# Side-chain changes at the interface of a minibinder and a response regulator

The target is a DNA-binding response regulator.

Target sequence: MESIRICIVEDDLDWLRGLTDYLNRQVDLTVVDSRSTAIEARELFMTTAPAADVVLMDIMLQDEPAGIGLVEQAFLSWGAKVIMLTSMEEKDFIFRSFQAGAIDYQIKSRFEELPAIIRAVHARQSSINAAVAEQMREEFRRLKRLEQQFKMKEVRDLITPTELQVLDMIDQGHTQTEIANRFFISLRTVKIHVGHILKKLGSPSSKDAAQQLRNLGFFERGSGSGLGANLLNTDKEKRNDSDNDKKSEKSN

Starting binder: MDKEEFDYIINNEAYDTLDENDVDVDDPKVLRRYGRQILKDLAEDVTPEYVELVMKRLKEVKKAMQ

Structure prediction before any mutation:
Amino acid sequence: MESIRICIVEDDLDWLRGLTDYLNRQVDLTVVDSRSTAIEARELFMTTAPAADVVLMDIMLQDEPAGIGLVEQAFLSWGAKVIMLTSMEEKDFIFRSFQAGAIDYQIKSRFEELPAIIRAVHARQSSINAAVAEQMREEFRRLKRLEQQFKMKEVRDLITPTELQVLDMIDQGHTQTEIANRFFISLRTVKIHVGHILKKLGSPSSKDAAQQLRNLGFFERGSGSGLGANLLNTDKEKRNDSDNDKKSEKSN
Amino acid sequence: MDKEEFDYIINNEAYDTLDENDVDVDDPKVLRRYGRQILKDLAEDVTPEYVELVMKRLKEVKKAMQ
């Protein structure tokens, strides 16, 4: 009969003892370690093989949110399933805990729900409540948008507005001859510009490069995702909508 | 134009050529014809060495497209 092995990090020694006794009364749960300071917990996570299946981690240790940094260490070192403990629902600390790798949380006054939560996370199930789940979804969307904006800024720093116009025409299905006529340059000059763009982007072909930029939202045409160049501040460069559903599969 | 830029240009020209034409890459005469044309379009010297390089790239790109 294997028990779920639990490690507790909690600086309130009376509460730590009470929680330990409560969890050890569960036939399938065993508290195998506990630490009462951030320093001791950090040393434990850095120096040993995985000692526990689940870690119960207090967000606040000695009046600081030191538990959040410890989650990351437990996750990186042990791959541990970490449940955060909190005295109340402080949304910022809970969100930061999930960013650091926590899989769930519980309010200390509702400790009687912990055995069910521990069993669920050990079986790879989660009991994240609906309010926290909505906060996670909202912030995940925000972080994805910031990532896209950072990637878009990198592209803008690498390629010129003219080079972007060339890629936009390629994405619309225009030939290099049509591009040459549009800009009043030779076909050879277009081929050289495309080569520069491809080298800058590390792309094997102009169609792949155009697709890369479409996926970042530079050509707001037919993507349906709404991940366009106008997600954040891009007022130095004007961007036009594009219909990417009609890209290379349909003739120009 | 440095060697790296040249390689990116030739690779893109091979993709475009194979997308726009039904090129029999197993026929050396056909490959040579397209290889020579790509070099002419770039205003490069049409030397045997350059032609062989472009013919090799056309084969490599065709394999990658499959």

All structures and binding outcomes here are computational predictions, not laboratory measurements.

## Helix 1 and the target surface around Lys191

The first design carries E13F, which reduces predicted target engagement relative to the starting binder. Glu13, on binder helix 1, forms a salt bridge with target Lys191. Phenylalanine packs against Lys191 and Ile192 but cannot pair with a charge, and the pose shifts, costing binder Glu4 its bridge to target Lys199. The starting binder remains the working design.

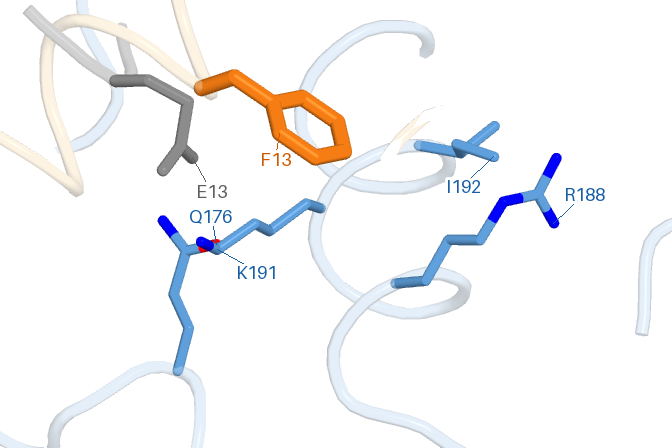
E13F beside target Lys191 and Ile192, with the old side chain gray, the new one orange and target residues blue. The close-ups each come from a single predicted structure, whose polar contacts are dashed; only those that persist from model to model count as bonds in the text.

The predicted binding outcome for E13D is a gain. The shorter acid keeps both the packing and the salt bridge at target Lys191, while Asp41 on binder helix 2 now meets target Leu187. A slightly better seating of the binder may be responsible. This becomes the working design.

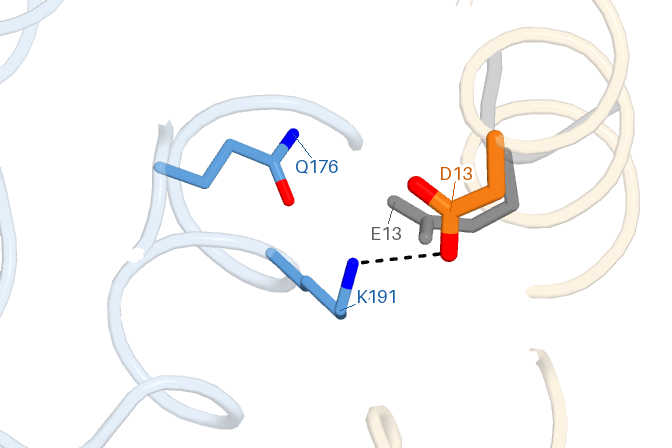
E13D with target Gln176 and Lys191.

As a result of N12W, predicted affinity falls sharply. Binder Asn12 lies against target Val194 and Leu198 and hydrogen-bonds to the side chain and backbone of Ser206. Tryptophan is probably too bulky for this site, although the model finds no reliable placement to inspect. Asn12 stays.

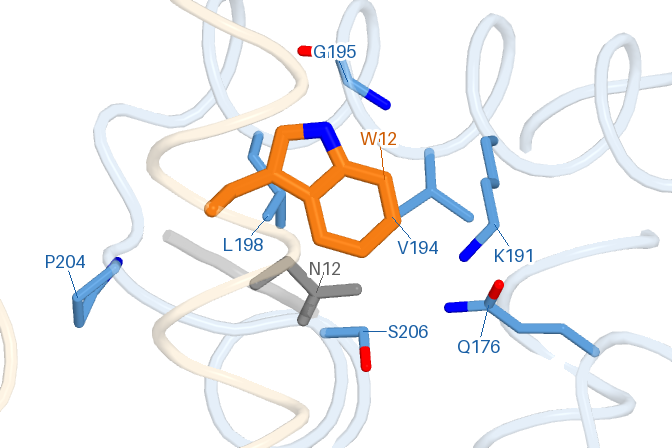
N12W among target Gln176, Val194, Leu198 and Ser206.

Taken together, D13Y, D16E and L42Y are a large loss for predicted binding and are discarded. Binder Tyr13 touches target Lys191 without a salt bridge, and Tyr42 moves its packing from Lys191 to target Ile192. Position 16, previously marginal, gains a hydrogen bond to target Gln176, but binder Glu4 loses its bridge to target Lys199. The lost charge pairs are a plausible cause.

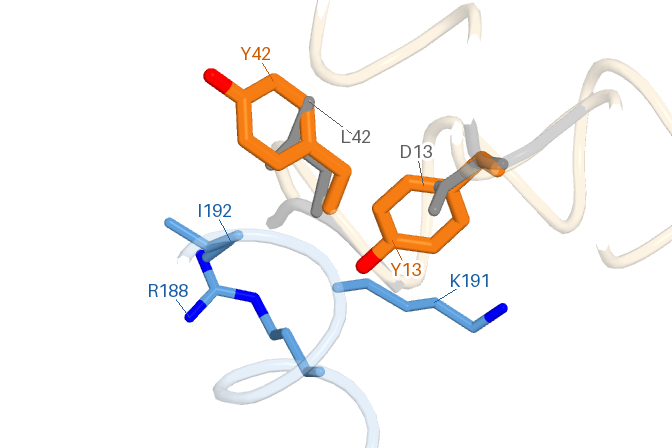
L42Y and D13Y near target Arg188, Lys191 and Ile192, with the old binder superposed on the new pose.

The combined effect of E4D, I9G, Y15R and E20D is greatly reduced predicted engagement, so the working design stands. Binder Asp4 touches target Lys199 without bridging to it. Glycine removes the packing of binder Ile9 on target Lys191 and Gly195, and Arg15 only grazes target Ser205, where tyrosine covered both it and Pro204. Position 20 loses a faint contact with target Lys207. The missing packing probably matters, though no change is isolated.

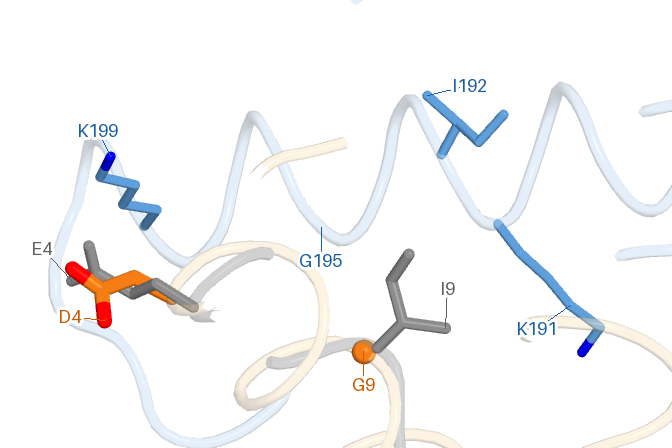
I9G and E4D with target Lys191, Gly195 and Lys199.

## The target's Ser206, Lys199 and Arg188 contacts

For E5D, N12D and V54I, the predicted outcome is a gain, and all three enter the working design. Binder position 5 exchanges its hydrogen bond and packing at target His196 for a salt bridge with Lys199. Binder Asp12, similar in size to asparagine, preserves the contacts with target Val194, Leu198 and Ser206 and adds a hydrogen bond to Gln176. Position 54, on helix 3, stays clear of the target. Either aspartate could suit this lysine-rich surface, but their contributions cannot be separated.

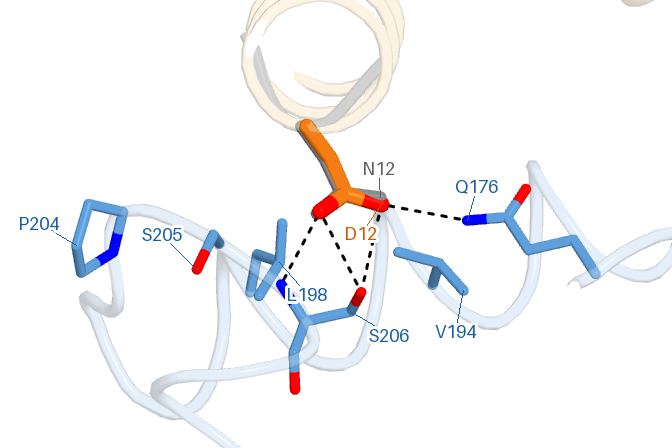
N12D with target Gln176, Val194, Leu198 and Ser206.

With E4D alone, predicted affinity is neither gained nor lost. Binder Asp4 gives up the packing on target Lys199 but here retains the salt bridge, suggesting that charge matters more than length. Glu4 is kept.

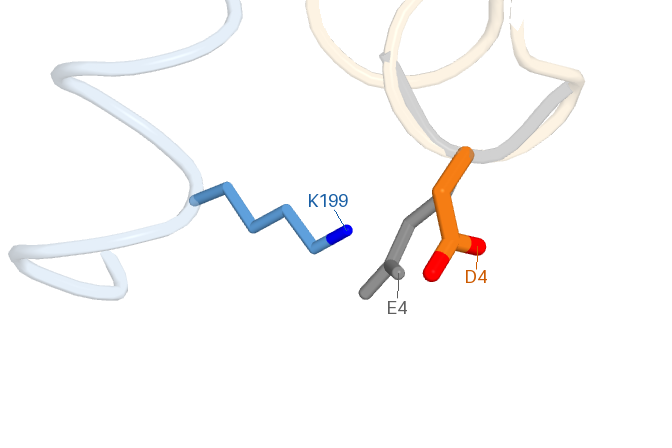
E4D beside target Lys199, with the old binder superposed on the new pose.

As a set, N11T, T17I, A43E and M55K are a gain for predicted binding and are carried forward. In the loop after binder helix 2, Glu43 packs against target Arg188, which alanine scarcely reached. Binder Thr11 loses the asparagine's hydrogen bond to the backbone of target Pro204, and positions 17 and 55 make no lasting contact. An acid beside arginine is an attractive explanation, but it is not tested alone.

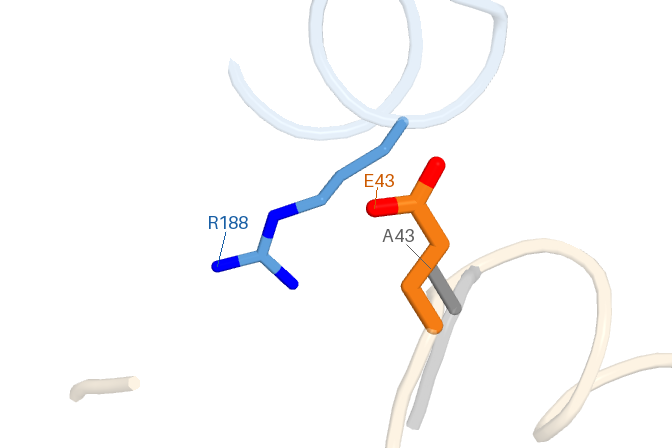
A43E beside target Arg188.

The effect of Y8R, D12S, L42F and E43P on predicted engagement is a steep reduction, and the model cannot place the binder reliably. The set removes acids facing target Ser206 and Arg188, enlarges the residue that packs on Lys191, and puts a positive charge where binder Tyr8 lay against target Lys199. Any of these could be responsible, and none is kept.

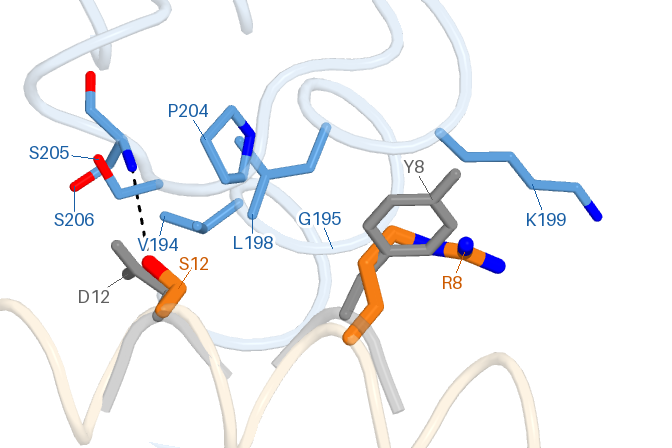
D12S and Y8R near target Val194, Leu198, Lys199 and Ser206.

The predicted outcome for Y8E, compared with the working design, is a loss. Binder Tyr8 packs on target Leu198 and Lys199, whereas glutamate retains only Leu198 and forms no salt bridge. This patch appears to prefer a broad ring to another acid, and tyrosine stays.

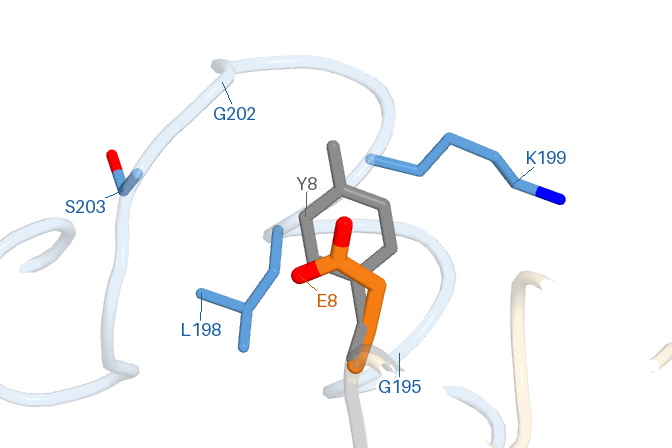
Y8E with target Leu198, Lys199 and Gly202.

As a result of E4K, I9N, L42I and E43Q, much predicted affinity is lost, and the set is dropped. Binder Lys4 no longer engages target Lys199, as expected of like charges. Asn9 hydrogen-bonds to the backbone of target Lys191 but leaves Gly195. Ile42 preserves the leucine's contacts, and Gln43 adds a backbone hydrogen bond to target Arg188 while still packing on it. The new bonds may be poor compensation for the removed acids and nonpolar packing.

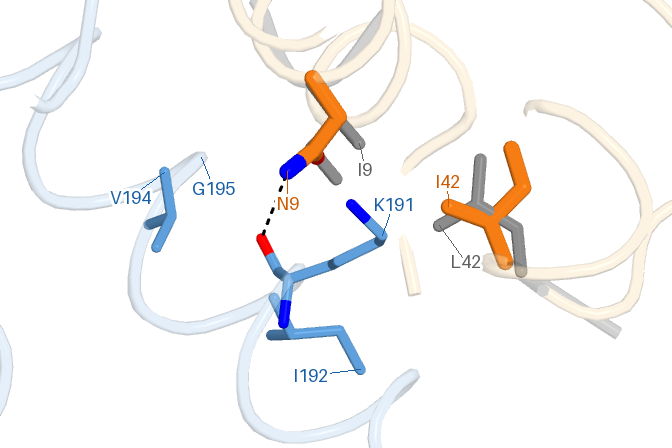
I9N and L42I near target Lys191, Ile192 and Gly195.

## The binder's N-terminus and the length of helix 1

On its own, M1F is a large loss for predicted binding. Binder Met1 only brushes target Arg188, while phenylalanine packs against it. The contacts do not explain the loss, and methionine is retained.

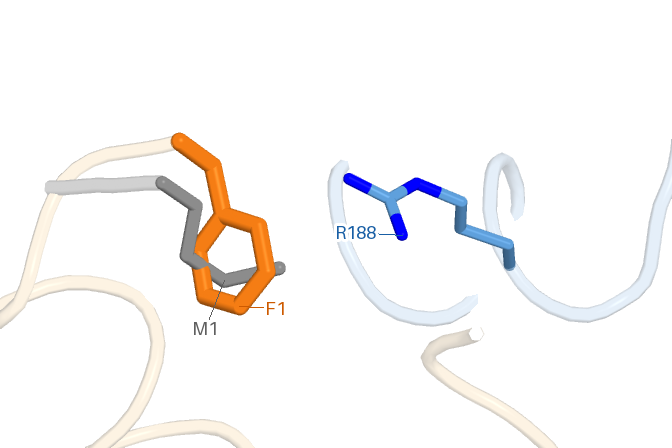
M1F beside target Arg188.

The joint effect of Y8F, I9R, Y15L and L42Y is far weaker predicted engagement, with no dependable model of the complex. These binder positions all supply packing, respectively on target Leu198 and Lys199, Lys191 and Gly195, Pro204 and Ser205, and Lys191. Arginine at position 9 might repel that lysine, but the other changes could also contribute. The working design is unchanged.

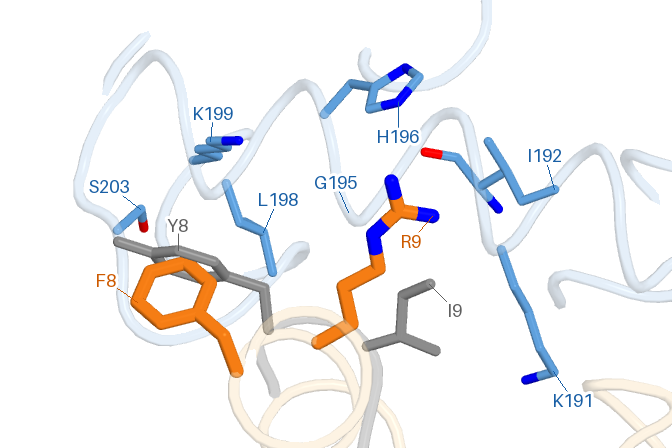
Y8F and I9R near target Lys191, Gly195, Leu198 and Lys199, with the variant superposed on the earlier pose.

For D5H, D12F, D13Y and L42Y, the predicted outcome is a large loss, and the binder finds no convincing position. Rings replace the aspartates that bond to target Lys199, Gln176, Ser206 and Lys191, as well as the leucine beside Lys191. Lost charge and crowding are both plausible causes. The set is rejected.

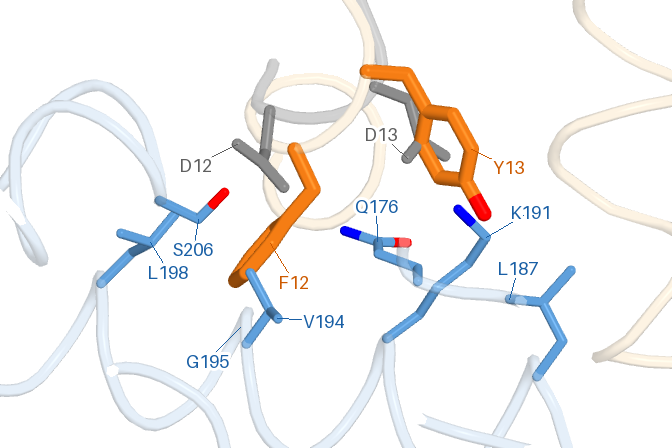
D12F and D13Y near target Gln176, Lys191 and Ser206, with the variant superposed on the earlier pose.

With I9H, D12T, D13A and D41N, predicted affinity drops steeply, and the placement is too uncertain to yield contacts. Histidine replaces the binder's isoleucine over target Gly195, and the acids facing target Ser206, Lys191 and Leu187 become neutral. Those neutral replacements add little or no bulk, so lost charge may contribute. None is adopted.

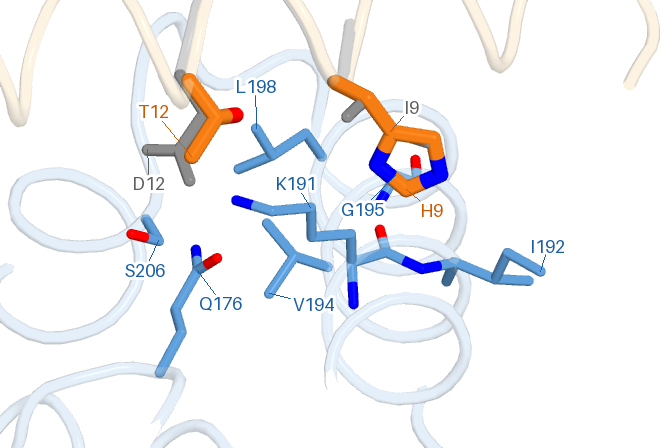
D12T and I9H near target Lys191, Gly195 and Ser206, with the variant superposed on the earlier pose.

Together, M1L, Y15N, D19E and E44G are a loss for predicted binding and are set aside. Binder Asn15 keeps target Ser205 but releases Pro204, and Gly44 abolishes the glutamate's salt bridge with target Arg188. Glu19 preserves the bridge to target Lys207, while position 1 remains peripheral, now near target Ile192. The changes at 15 and 44 are the likelier causes.

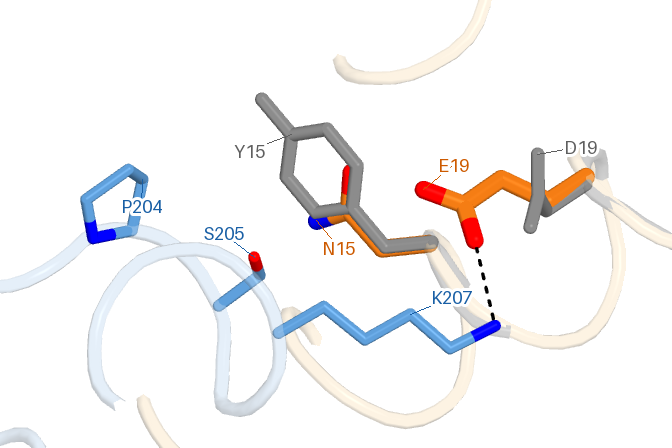
Y15N and D19E with target Pro204, Ser205 and Lys207.

The effect of E4Y, D5L, Y8A and D13Q on predicted engagement is a large reduction, leaving the working design in place. Binder positions 4 and 5 both lose their bridges to target Lys199, although Leu5 packs on Gly195, His196 and Lys199. Ala8 hardly reaches the surface that tyrosine covered, and Gln13 trades its salt bridge for hydrogen bonds to target Gln176 and Lys191. Neutral contacts seem unable to replace the charge pairs and the ring.

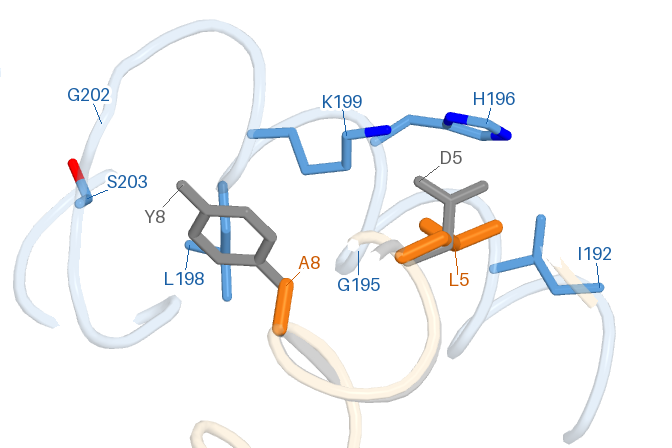
D5L and Y8A with target Gly195, His196, Leu198 and Lys199.

## The interface as a whole

The best design combines E5D, N11T, N12D, E13D, T17I, A43E, V54I and M55K. It is predicted to bind far better than the starting binder, with a confidently modelled interface.

Final binder: MDKEDFDYIITDDAYDILDENDVDVDDPKVLRRYGRQILKDLEEDVTPEYVELIKKRLKEVKKAMQ

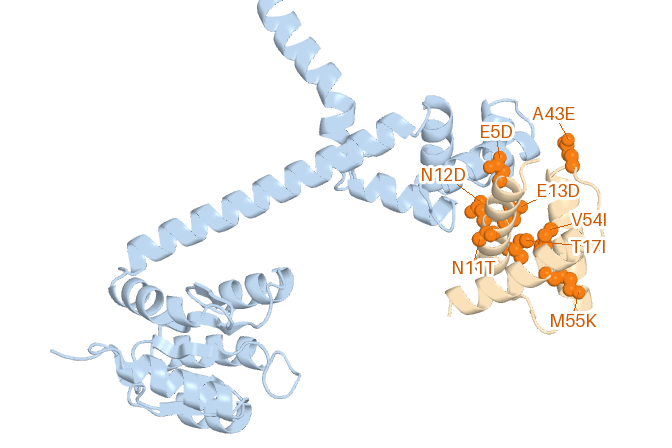
The final complex, with the target pale blue, the binder pale orange and side chains that differ from the start as orange spheres.

The predictions favor a binder that meets this target's basic residues with acids. Binder Asp2, Glu4 and Asp5 pair with target Lys199, Asp13 with Lys191, Asp19 with Lys207, and Glu44 with Arg188, on which Glu43 also packs. Position 13 does best with the shorter acid, whereas position 4 accepts either. Position 12 appears to need a compact hydrogen-bonding side chain, with aspartate reaching target Gln176 and Ser206.

Between these charges, the predictions favor keeping the binder's packing residues: Tyr8 on target Leu198 and Lys199, Ile9 on Lys191 and Gly195, Tyr15 on Pro204 and Ser205, and Leu42 on Lys191, with its backbone bonded to Arg188. Of these, only Tyr8 is tested alone. Single changes argue against large aromatic residues at binder positions 1, 12 and 13 and against glutamate at 8. Combined changes suggest, less directly, avoiding positive charges near the target's lysines and the removal of acids that pair with them.